Changes to a minibinder against a bacterial nucleotidyltransferase-like protein

Target, a bacterial nucleotidyltransferase-like protein: MPAHELTSLDLAPRHLQLVLNLLCQHTPHAEVWAYGSRVSGGAQECSDLDLVLRLPGALDQPVTGAAALTLALQESLLPISVDIHQWAQLPESFRRNIDAAHIVLQTGQPAPG

Starting binder: GSNYEIEDLPKEDGLFGLLIKMPNGKVIIKIIIAKEKDKYDIKIIFADGSKISFERDAKEEGYKWLEEIKEKIKELPEEVQEEVLKRLAKQ

Predicted complex (target, then binder):
């Protein structure tokens, strides 16, 4: 488990914990990657946190619960903007760029049974 | 309550802001501000998910960053606008 990878994310630990809690609550089965300036460098305090939601067993399918997650982030006390994207809906060139430089925030819980 | 509710975001290392809620608790606007050495970075997020982003030079006189925020929230009642600016000015 890359605690080392998580410390590479340019995001205050308190903000990261709030994000992780909401990811687990609303999209627990999704694999979630962070990308963009907070991963690759150049982020400022106000920079968006860029996330992509994935279903490893069904990468062409959008993740259920993404709308609820987005609303929960907006209504939270988190003082940064979070941009949520669906891997299933991204152009291939965007997918390649994200794949080249990302940090895994959540691996996704398997469905029971 | 008949009035909008305003809640401060926790202030952390130059990050601050407000939630603006309807009386029923629904958040209609979130204002996020980063005050850095040379600038204010402001984001205003509306209930439909749309965003407005802008920057103001931190060395500007006369609260220019607050004046621009007031312009972006003009659709709110005037007394709500003034309370928002008052709270942000105290940060």

All structures are modelled and all binding effects predicted from them; nothing is measured.

Step 1. The binder changes are leucine 15 to alanine, leucine 19 to lysine and glutamate 36 to isoleucine. Leu15 rests against target Glu45 and Pro79; the other two make only glancing contact. The variant ranks far below the starting design, which remains the incumbent. Lys19 hydrogen-bonds to the target's Glu75 backbone and Ile36 meets its Gln44 and Cys46, but Ala15 loses contact, which may outweigh those gains.

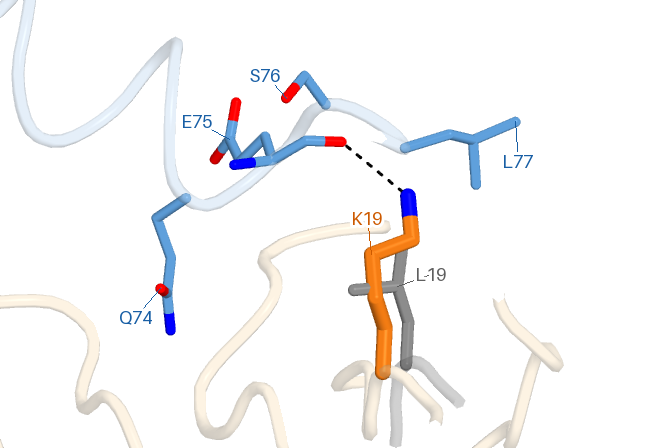
Leucine 19 to lysine near target Gln74 through Leu77, with the old side chain gray, the new one orange and target residues blue. In every panel, a dashed line is a polar contact in that particular model; only those that persist from model to model count as bonds in the text.

Step 2. Glutamate 12 goes to histidine, lysine 30 to asparagine and aspartate 41 to tryptophan. Glu12 forms a salt bridge with target Arg14, Lys30 hydrogen-bonds to the target backbone at Leu73, Gln74, Ser76 and Leu78, and Asp41 touches target Cys46. Predicted binding is much weaker. The binder cannot be placed reliably, perhaps because it gives up both Glu12's charge and Lys30's reach.

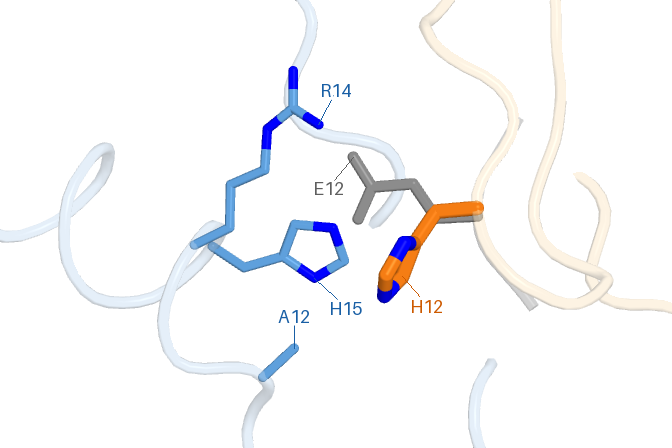
Glutamate 12 to histidine, overlaid on the incumbent's pose near target Arg14 and His15.

Step 3. The change is glycine 14 to lysine, at a loop position without steady target contact. It ranks better and becomes the incumbent. Lys14 lies against target Glu45, where a long, positive side chain plausibly complements the acid.

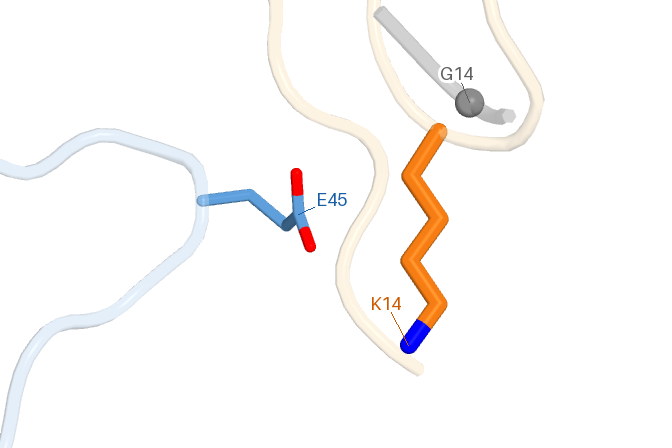
Glycine 14 to lysine beside target Glu45.

Step 4. This step takes glutamate 12 to asparagine, isoleucine 45 to serine and alanine 47 to leucine. Glu12 engages target Arg14 and His15; binder Ile45 contacts target Gln74, which Ala47 grazes. The calculation strongly disfavors the set. Ser45 hydrogen-bonds to Gln74, but neutral Asn12 loses the salt bridge, a possible cause.

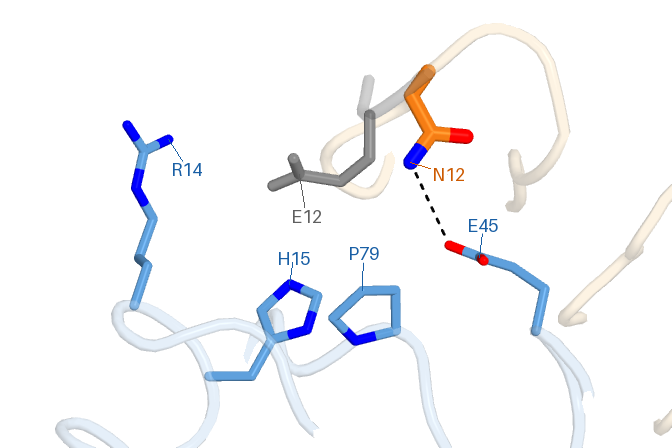
Glutamate 12 to asparagine with target Arg14, His15 and Glu45.

Step 5. Leucine 15 changes to isoleucine, leucine 19 to glutamine and isoleucine 32 to phenylalanine. Leu15 and Ile32 share target Pro79, while Leu19 is peripheral. The result ranks far lower. Ile15 leaves Pro79, Phe32 extends to target Cys46, and binder Lys30 loses its bond to target Leu73. Shape, as well as hydrophobicity, seems to matter here.

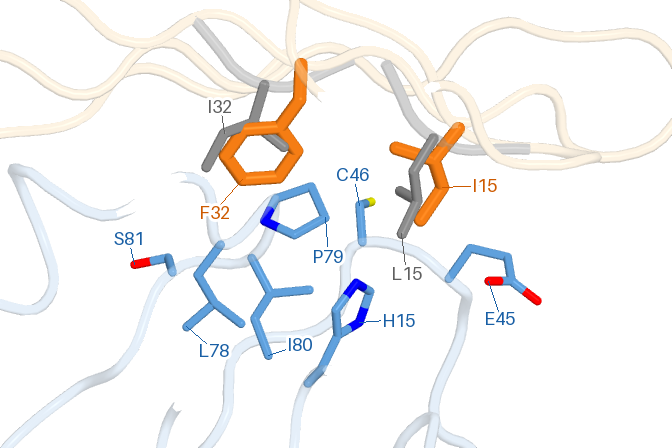
Isoleucine 32 to phenylalanine and leucine 15 to isoleucine around target Glu45, Cys46, Pro79 and Ile80.

Step 6. Lysine 43 to leucine replaces a residue that hydrogen-bonds to the target's Cys46 backbone and pairs with its Asp48. The variant is predicted to bind much more weakly. Leu43 only brushes target Ser81, and the likely cost is that a hydrocarbon side chain can make neither polar interaction.

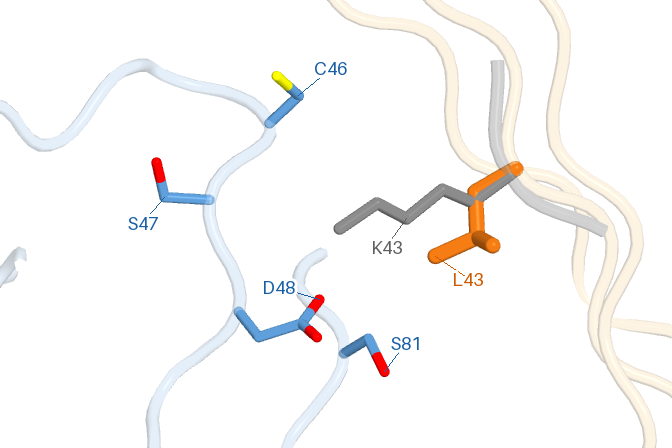
Lysine 43 to leucine near target Cys46, Asp48 and Ser81.

Step 7. Lysine 14 to leucine alters the side chain lying against target Glu45. The design ranks far worse. No dependable pose emerges; a nonpolar residue may be a poor neighbor for this acid.

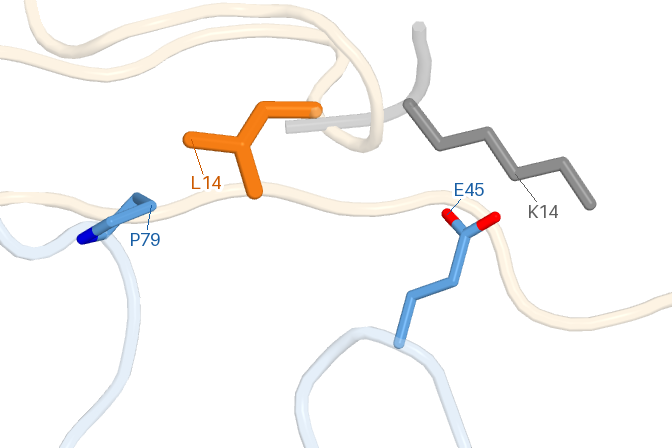
Lysine 14 to leucine with target Glu45 and Pro79.

Step 8. Alanine 34 to tyrosine enlarges a strand residue touching target Glu45 and Cys46. This ranks lower. Tyr34 keeps both partners, but binder Asp41 leaves Cys46, Lys14 trades its packing for a backbone hydrogen bond, and binder Asp13 comes close to Glu45. Repulsion between those two acids may contribute.

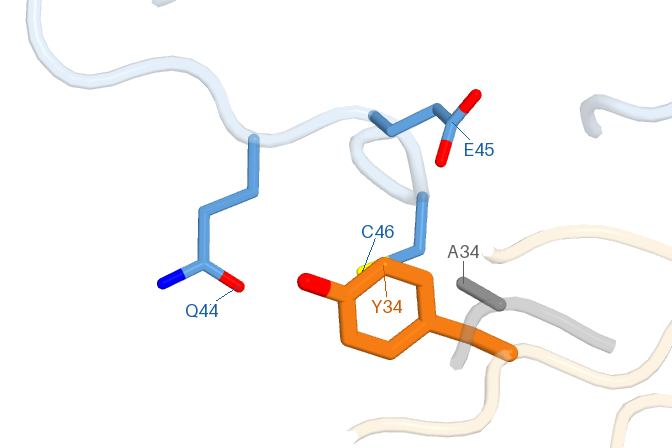
Alanine 34 to tyrosine beside target Gln44, Glu45 and Cys46.

Step 9. The changes are leucine 9 to tryptophan, proline 10 to isoleucine and lysine 51 to asparagine. Leu9 and Pro10 cover target Leu77, while Lys51 bonds to target Ser81 and Asp83. The combination is heavily disfavored. Its placement is uncertain, so crowding in the loop cannot be separated from the lost charge.

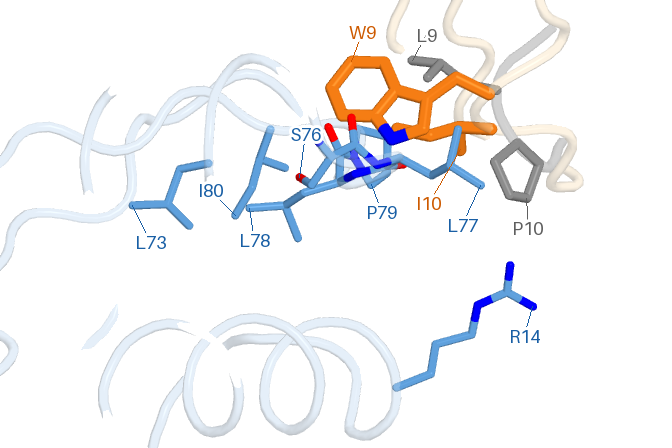
Leucine 9 to tryptophan and proline 10 to isoleucine, overlaid on the incumbent's pose near target Leu77 and Pro79.

Step 10. Leucine 9 to alanine shortens a loop side chain resting on target Leu77 and Pro79. Predicted binding weakens sharply. Ala9 reaches only Leu77, suggesting that leucine's span across this hydrophobic patch matters.

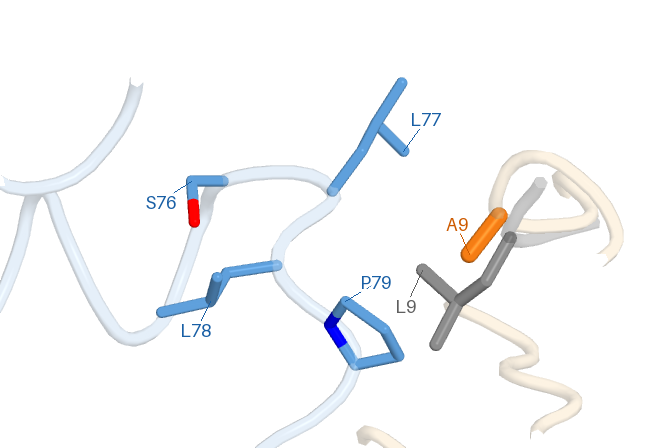
Leucine 9 to alanine near target Leu77 and Pro79.

Step 11. Aspartate 8 goes to tyrosine, isoleucine 32 to phenylalanine and glutamate 36 to threonine. Asp8 grazes target Leu77, Ile32 sits on target Pro79 and Ile80, and Glu36 bonds to the target's Glu45 backbone. The variant falls far below the incumbent. Tyr8 and Thr36 hold no steady contact, Phe32 loses Ile80, and binder Pro10 leaves Leu77. Any of these losses could contribute.

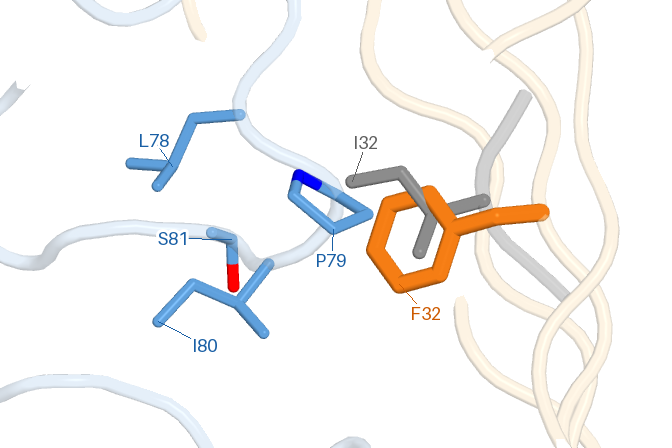
Isoleucine 32 to phenylalanine by target Pro79 and Ile80.

Step 12. Aspartate 8 to isoleucine comes with glutamate 12 to histidine and leucine 15 to tyrosine. Asp8 is marginal, Glu12 pairs with target Arg14, and Leu15 contacts target Glu45 and Pro79. The ranking is much worse. His12 and Tyr15 both hydrogen-bond to Arg14, which may be a poor exchange for the salt bridge.

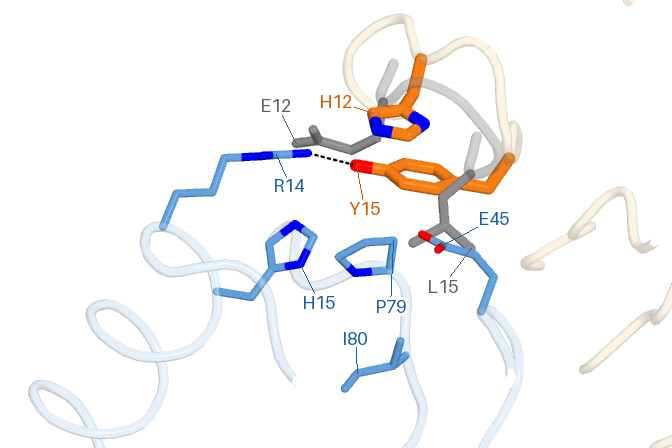
Leucine 15 to tyrosine and glutamate 12 to histidine near target Arg14, His15 and Pro79.

Step 13. Aspartate 13 changes to glutamate, alanine 34 to tyrosine and glutamate 36 to tyrosine. Asp13 has no steady partner, Ala34 touches target Glu45 and Cys46, and Glu36 bonds to the Glu45 backbone. Predicted to bind more tightly, this becomes the incumbent. Tyr34 hydrogen-bonds to the target backbone at Glu45 and Pro79, and Tyr36 to Glu45 and the Cys46 backbone. Binder Lys14 now forms a salt bridge with Glu45, while Glu13 stays unengaged. Since Tyr34 alone ranks lower, the benefit probably depends on its companions, with both tyrosines offering a ring for packing and a hydroxyl for bonding.

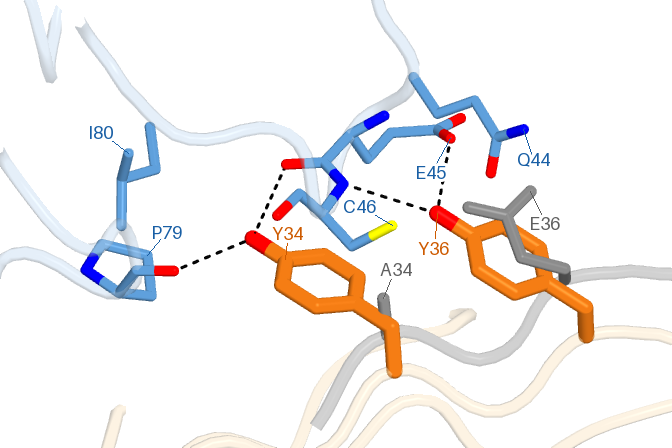
Alanine 34 to tyrosine and glutamate 36 to tyrosine around target Glu45, Cys46 and Pro79.

Step 14. Proline 10 to leucine replaces a loop residue lying on target Leu77. The calculation strongly disfavors it. The binder has no reliable placement, possibly because proline's rigid ring helps shape this loop.

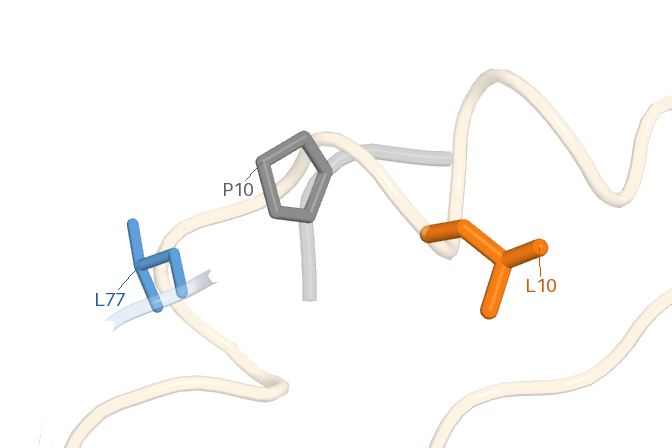
Proline 10 to leucine, overlaid on the incumbent's pose beside target Leu77.

Step 15. The changes are lysine 14 to glycine, alanine 47 to serine and proline 77 to alanine. Lys14 pairs with target Glu45, Ala47 skims target Leu71 and Gln74, and binder Pro77 has no steady contact. The design ranks far lower. Gly14 loses the salt bridge and binder Tyr34 its hydrogen bonds, suggesting that the contacts around Glu45 support one another.

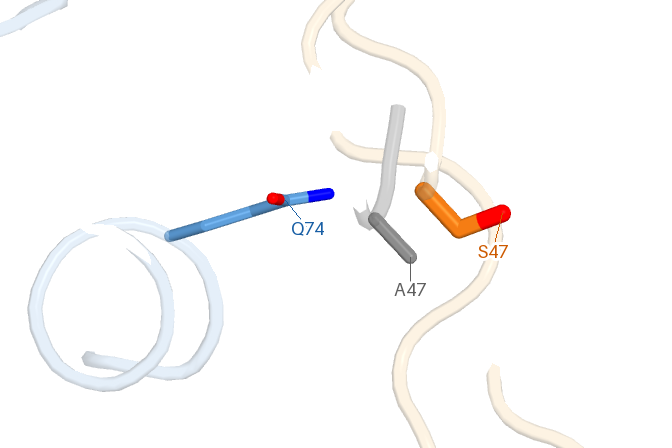
Alanine 47 to serine near target Gln74.

Step 16. Isoleucine 28 to alanine trims a strand residue that only grazes target Gln74. Much weaker binding is predicted. Ala28 makes no steady contact, and binder Tyr36 and Ile45 lose bonds to target Glu45 and Gln74, respectively. Direct contact does not explain the drop; Ile28 may support the binder's fold.

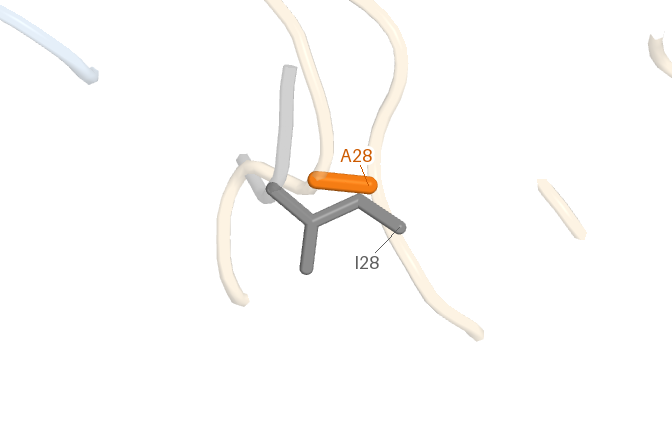
Isoleucine 28 to alanine, with no target residue close enough to draw.

Step 17. Glutamate 7 goes to tyrosine, tyrosine 36 to arginine and phenylalanine 46 to threonine. Tyr36 bonds to target Glu45 and Cys46, whereas the others touch the target only lightly. This ranks much worse. Despite its complementary charge, Arg36 finds no steady partner, and binder Lys14 and Tyr34 lose their bonds to Glu45. That disruption is a likely contributor.

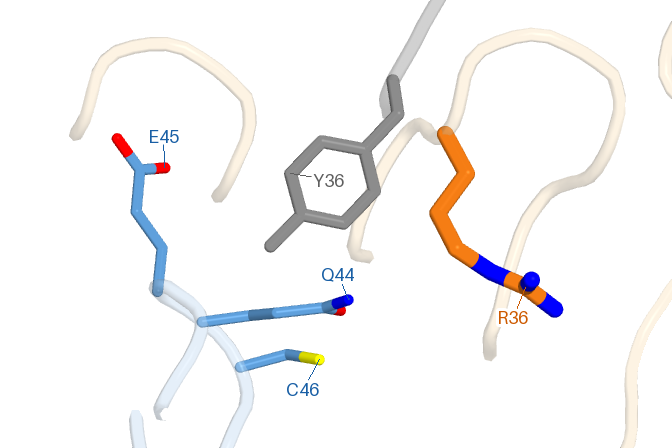
Tyrosine 36 to arginine beside target Gln44, Glu45 and Cys46.

Step 18. This step takes lysine 14 to histidine, lysine 30 to serine and lysine 39 to tryptophan. Lys14 pairs with target Glu45, Lys30 bonds to the target backbone between Leu73 and Leu78, and Lys39 brushes target Gln44. The set is strongly disfavored. The pose is uncertain, though serine is probably too short to replace Lys30, whose positive tip suits the backbone carbonyls at a helix end.

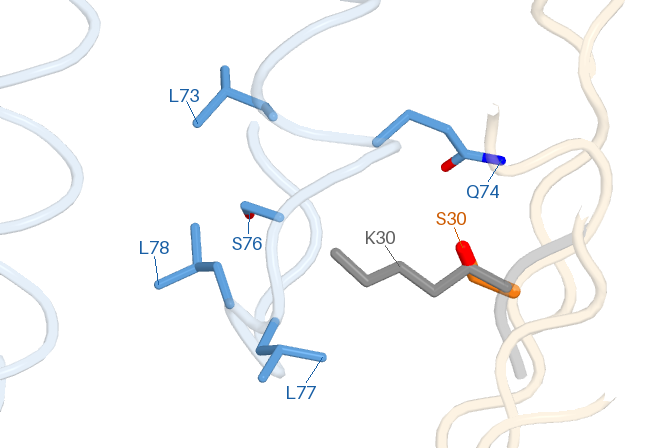
Lysine 30 to serine, overlaid on the incumbent's pose near target Leu73, Gln74, Ser76 and Leu78.

Step 19. Isoleucine 32 changes to tryptophan, tyrosine 34 to isoleucine and isoleucine 45 to threonine. Ile32 contacts target Pro79 and Ile80, Tyr34 bonds to target Glu45 and Pro79, and binder Ile45 meets target Gln74 and Ser81. The variant ranks far lower. No trustworthy pose results; tryptophan's bulk and the missing tyrosine hydroxyl are both plausible causes.

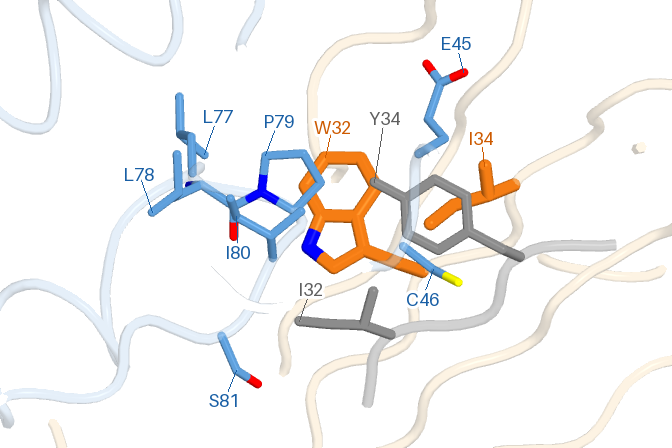
Tyrosine 34 to isoleucine and isoleucine 32 to tryptophan near target Glu45, Cys46, Pro79 and Ile80.

The best design is the incumbent from step 13, carrying aspartate 13 to glutamate, glycine 14 to lysine, alanine 34 to tyrosine and glutamate 36 to tyrosine. It ranks far above the start, and its interface is predicted with confidence.

Final binder: GSNYEIEDLPKEEKLFGLLIKMPNGKVIIKIIIYKYKDKYDIKIIFADGSKISFERDAKEEGYKWLEEIKEKIKELPEEVQEEVLKRLAKQ

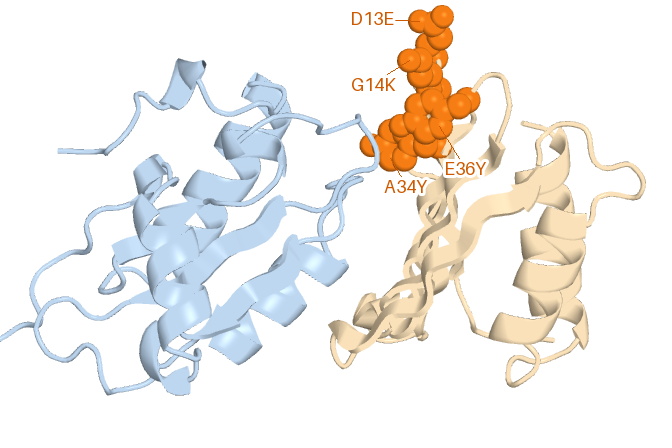
The final complex, with the target pale blue, the binder pale orange and side chains that differ from the start as orange spheres.

The predictions favor a binder that covers target Leu77, Pro79 and Ile80 with moderately sized nonpolar side chains: Leu9, Pro10, Leu15 and Ile32. Around that patch they favor complementary charges, with binder Glu12 facing target Arg14, Lys14 facing target Glu45, and Lys51 facing target Asp48 and Asp83. Binder Lys30, Lys43, Tyr34 and Tyr36 supply hydrogen bonds to the target backbone, although Tyr34 is favored only when it arrives with Tyr36 and Glu13.

Single changes give the clearest predicted warnings: avoid leucine at binder positions 10, 14 and 43, and alanine at 9 and 28. Large aromatics at 32 and replacements for Glu12, Leu15 or Lys30 also appear disfavored, though that evidence comes only from combined changes.